A tryptophan on one strand of the target lies amid a mixed patch of hydrophobic and charged side chains, and this patch is the site for a 92-residue helical minibinder. The target is an Activator of Hsp90 ATPase homologue 1/2-like C-terminal domain-containing protein from the Terrabacteria group.

Target sequence: MTRDAIVHEVIYPHPVWKVWRALTDSTALAEWLMPNDFQPRLGHRFTFRRDQGNDWKGIVDCEVVEIIEPRRLAYTWQGRGLEFPATLVTFVLEPVENGTRLRLEHTGFRAGGPKFLAIRDILDSGWGSNVLRRRLPELLDRWGELSEGKANS

Starting binder: ESLIDQALSKLIQMKNPETSKKEKEKLKKEIKKLIKKMDKKDRKVINFALNILIASGDSKNKKEFKTKFSEPGPLKDISEIENILDFLVKMN

Every structure here is modelled, and every effect on binding is a computed judgement of that interface, never a measurement.

At the outset, the binder's third helix runs past the target's tryptophan, W77, and its neighbours L82, I119, I122 and L123. The first helix lies along the target helix carrying K115 and I122, and the fourth meets the target's R50 loop. Each step alters the baseline, the best binder so far.

## Step 1: position 48

What happens with F to Y at position 48, in the third helix? The variant is expected to be a stronger binder, and becomes the baseline.

F48 rests against the target's G58, V60, W77, G79 and L82. Tyrosine keeps G79 and L82, trades the G58 and V60 contacts for I119, and hydrogen-bonds to W77. Its hydroxyl probably helps by finding a polar partner within a largely hydrophobic pocket.

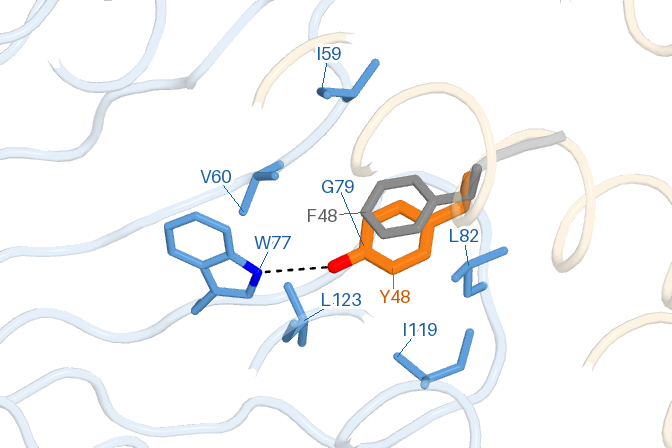
F to Y at position 48 near W77, G79 and L82, with the old side chain gray, the new one orange and target residues blue. These views use one predicted model apiece and draw its polar contacts as dashes; the discussion ignores those that don't recur across predictions.

## Step 2: position 57

Does G to S at position 57, in the loop after the third helix, matter? A stronger binder is expected, so serine is kept.

Glycine and serine make the same backbone hydrogen bond to the target's R135, so the contacts do not explain the gain. Serine is less flexible and may steady the loop.

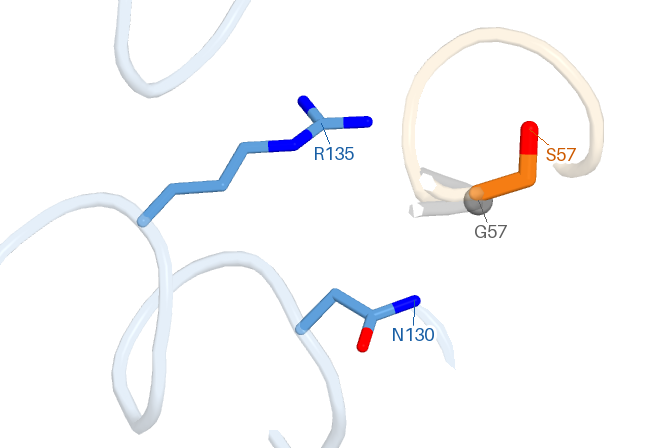
G to S at position 57, beside the target's N130 and R135.

## Step 3: positions 5, 55 and 62

What comes of D to V at position 5, A to M at position 55 and K to R at position 62? Together they are expected to make a stronger binder, and all are carried forward.

In the first helix, D5 only grazes the target's K115, whereas valine packs against it. M55 keeps alanine's contact with the target's M34 and backbone bond to R135, and also reaches R50. In the fourth helix, K62 has no lasting partner, but arginine hydrogen-bonds to the backbone of the target's A30 and E31 and lies against R135 despite their like charges. Arginine's broad tip suits backbone carbonyls, though no single substitution can take the credit.

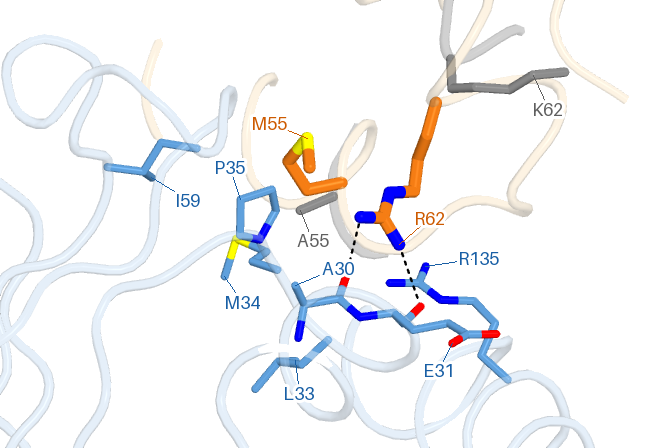
A to M at position 55 and K to R at position 62, with the target's A30, E31, M34 and R135.

## Step 4: position 57

How does S to P at position 57 fare? This one is expected to be a weaker binder, and serine stays.

The backbone bond to the target's R135 disappears. The binder's M55 also loses its hold on R135 and R50, settling against L33, G126 and V131 instead. Proline lacks an amide hydrogen and restricts the backbone, so it plausibly forces a loop shape that glycine and serine avoid.

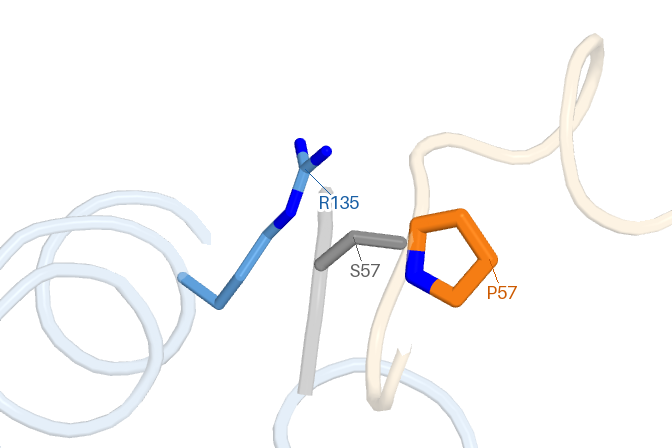
S to P at position 57 beside the target's R135, with the old binder laid onto the new pose.

## Step 5: position 83

What about N to D at position 83, in the fifth helix? Predicted binding is about the same, and the baseline stands.

Neither side chain has a steady target contact, which probably leaves the new charge little to act on.

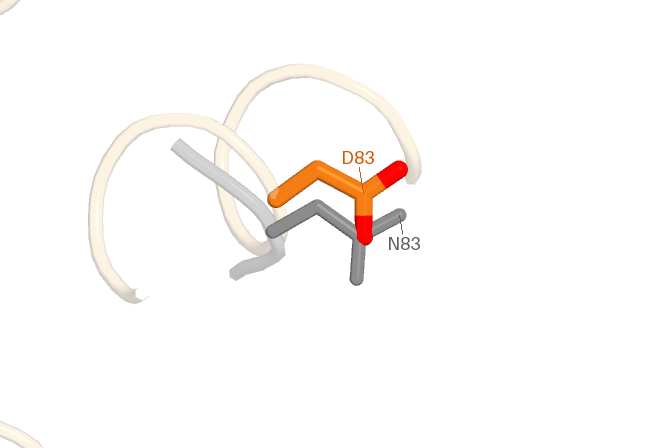
N to D at position 83, with no target residue near enough to draw.

## Step 6: positions 56 and 69

What follows from S to W at position 56 with F to D at position 69? The pair is expected to bind about as well as the baseline, and is not kept.

S56 touches the target's G126 and makes backbone bonds to N130 and R135. Tryptophan gives up those bonds but spreads across a hydrophobic patch including L33, M34, W77, L123, W127 and V131. Meanwhile, D69 loses the backbone bond F69 makes to the target's R50, and the binder's A49 and I52 leave the target's I122. Gains and losses may cancel.

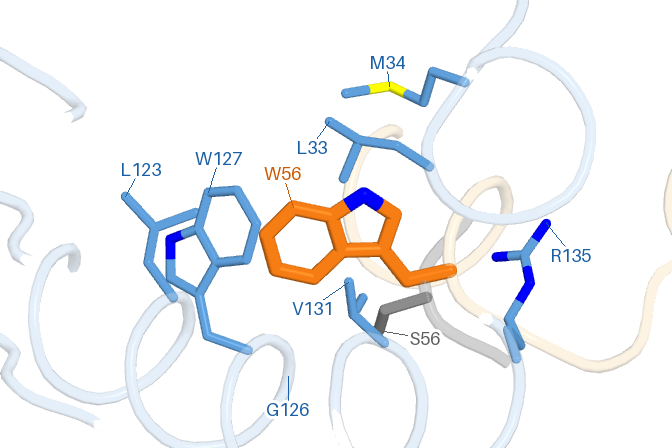
S to W at position 56, among the target's L33, M34, L123, W127 and V131.

## Step 7: position 71

Does E to Q at position 71 make a difference? No real change in binding is expected, so glutamate remains.

In this binder loop, glutamate brushes the target's W56 and glutamine brushes K57. Such glancing contact suggests that the charge contributes little.

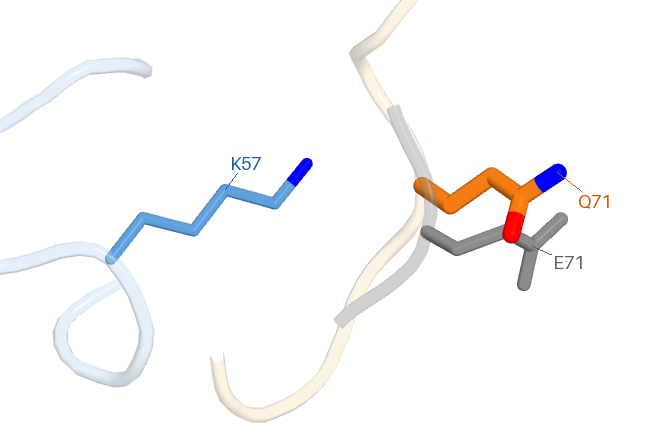
E to Q at position 71, near the target's K57.

## Step 8: positions 15, 42 and 52

What is the effect of K to F at position 15, D to F at position 42 and I to P at position 52? The result is expected to be a far weaker binder, and is dropped.

The variant cannot be placed reliably on the target, so only the old contacts offer clues. K15 hardly meets the target's S125, but D42 forms a salt bridge with K115, and I52 packs against I122 and L123. Phenylalanine cannot make that bridge, and proline may disrupt the central third helix. Their shares of the loss are unknown.

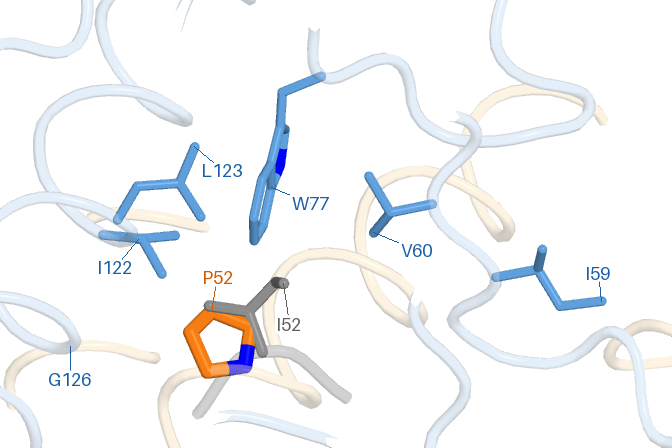
I to P at position 52, with the target's W77, I122 and L123.

## Step 9: positions 4 and 66

Where do I to V at position 4 and K to I at position 66 lead? They give what is expected to be a stronger binder, the new baseline.

Valine maintains isoleucine's contact with the target's K115. At position 66, in the fourth helix, a salt bridge to the target's D51 gives way to packing against R50. An exposed salt bridge is often worth little, and arginine's long stem offers a surface for a hydrophobic partner. That may explain the gain, but neither substitution is tested alone.

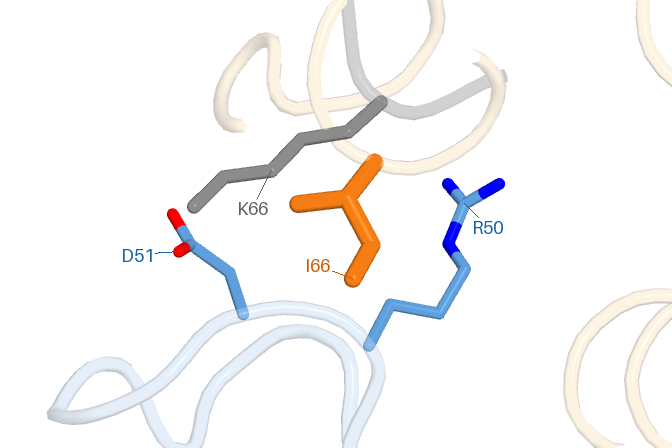
K to I at position 66, beside the target's R50 and D51.

## Step 10: positions 45, 62 and 72

How do V to F at position 45, R to L at position 62 and P to F at position 72 play out? A weaker binder is expected, and the baseline holds.

V45 fits against the target's F84 and I119, while the bulkier phenylalanine leaves F84 and adds L82, K115 and F116. Leucine cannot make R62's hydrogen bonds to the backbone of the target's A30, E31 and L33. P72 rests on the target's W56, which F72 only skims. Any of these could contribute.

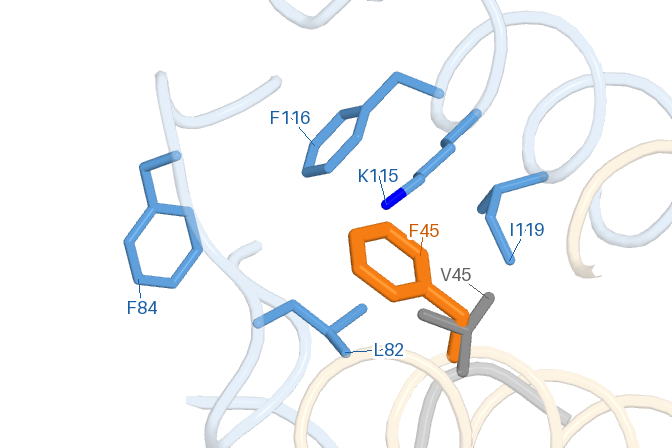
V to F at position 45, with the target's L82, F84, K115, F116 and I119.

## Step 11: positions 73, 75 and 84

What do G to N at position 73, L to K at position 75 and I to M at position 84 do? Expected binding hardly moves, and none is retained.

Position 73 loses a faint contact with the target's W56, position 75 has no steady partner either way, and position 84 stays at the fringe of the target's R50. All seem too peripheral to matter much.

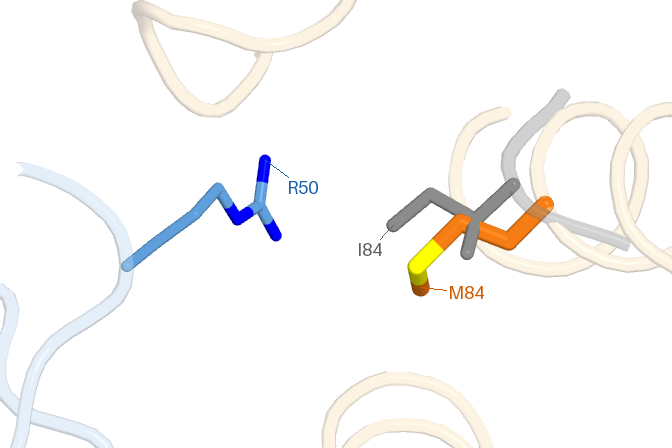
I to M at position 84, near the target's R50.

## Step 12: positions 1 and 58

What results from E to M at position 1 and D to E at position 58? The variant is expected to be neither a stronger nor a weaker binder, and is set aside.

Position 1 makes no steady contact in either form. In the loop, D58 barely reaches the target's N130, while the longer glutamate forms a salt bridge with R134, to no evident benefit.

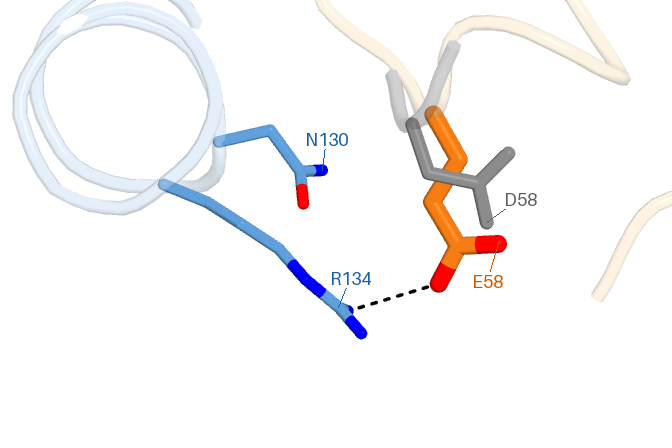
D to E at position 58, with the target's N130 and R134.

## Step 13: positions 8, 53 and 62

How does the binder take L to M at position 8, L to N at position 53 and R to D at position 62? It is expected to be a much weaker binder, so all are discarded.

No dependable pose emerges. In the baseline, L8 lies against the target's A118, I119 and I122, and L53 also covers I122. Methionine is still hydrophobic, but asparagine is a poor match for that surface. Aspartate might seem to suit the target's R135, yet it cannot donate R62's hydrogen bonds and would sit near the acidic E31. These are possible causes only.

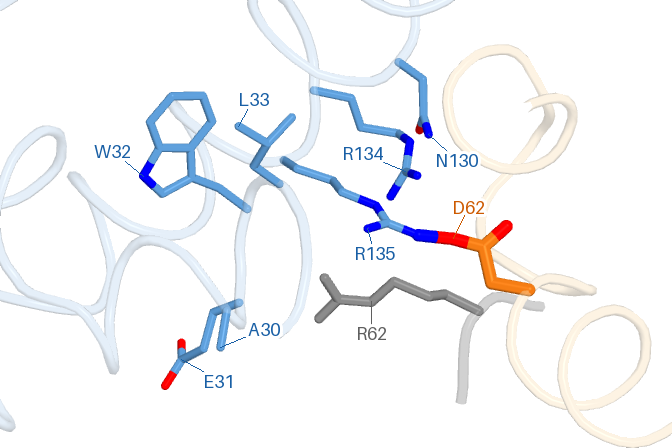
R to D at position 62, with the target's A30, E31, L33 and R135.

## Step 14: position 58

What does D to E at position 58 do alone? Binding is expected to be essentially unchanged, and aspartate stays.

The salt bridge to the target's R134 forms again, as in step 12. Competition from water may leave it little net value.

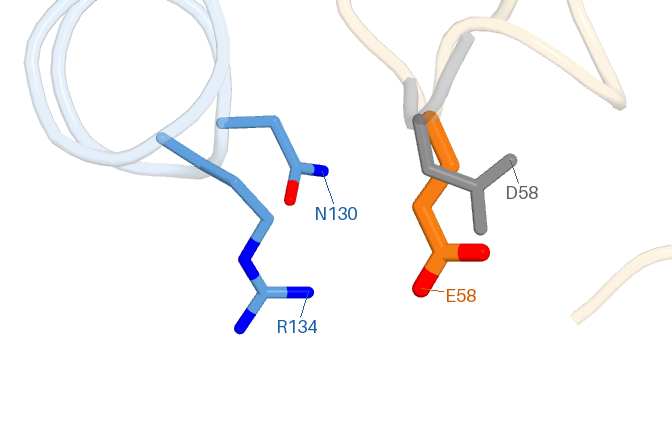
D to E at position 58, beside the target's N130 and R134.

## Step 15: positions 49, 65 and 71

What happens with A to P at position 49, F to R at position 65 and E to L at position 71? A far weaker binder is expected, and the baseline is retained.

P49 adds the target's I119 to alanine's contact with I122, but the binder's K41, V45 and I52 lose their packing on the target's E83, I119 and I122, respectively. This suggests a distorted third helix. R65 abandons phenylalanine's contact with the target's R50, perhaps through charge repulsion, although L71 now reaches R50. The effects cannot be separated.

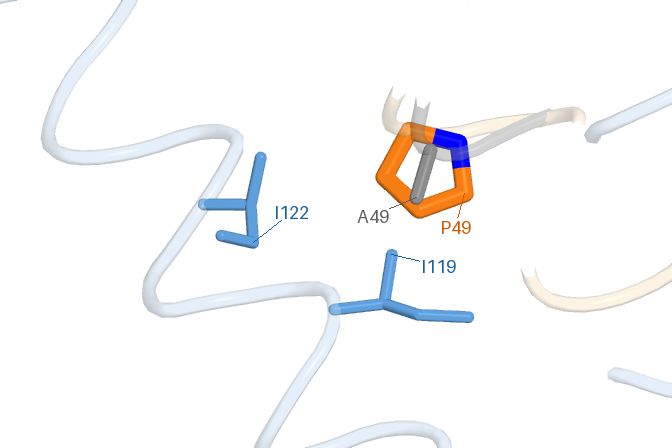
A to P at position 49, with the target's I119 and I122.

## What the target wants

The best design comes from step 9 and is expected to be a far stronger binder than the start, with a confidently modelled interface. It carries V4, V5, Y48, M55, S57, R62 and I66.

Final binder: ESLVVQALSKLIQMKNPETSKKEKEKLKKEIKKLIKKMDKKDRKVINYALNILIMSSDSKNRKEFITKFSEPGPLKDISEIENILDFLVKMN

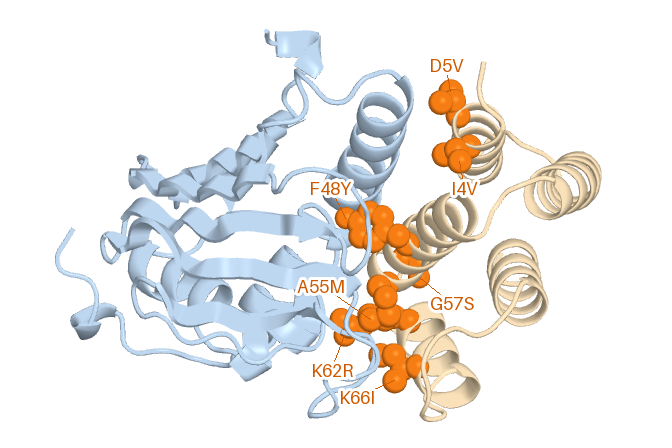
The final complex, with the target pale blue, the binder pale orange and side chains that differ from the start as orange spheres.

The predictions favor an intact third helix with tyrosine at position 48, hydrogen-bonded to the target's W77, followed by serine at position 57. These are the only gains traced to single substitutions.

The favored design covers the target's I119, I122 and L123 with hydrophobic L8, I12, V45, A49, I52 and L53. Its M55, F65 and I66 give the target's R50 nonpolar partners, and R62 donates hydrogen bonds to the target backbone around E31. At the edge, V4 and V5 pack against the target's K115, while the binder's D42 and K41 pair with K115 and E83.

The predictions disfavor proline at position 57. On evidence from combined substitutions, they also argue against proline at 49 or 52, a polar residue at 53, and the loss of R62, F65 or the D42 salt bridge. Peripheral changes and an extra salt bridge to the target's R134 bring no predicted gain.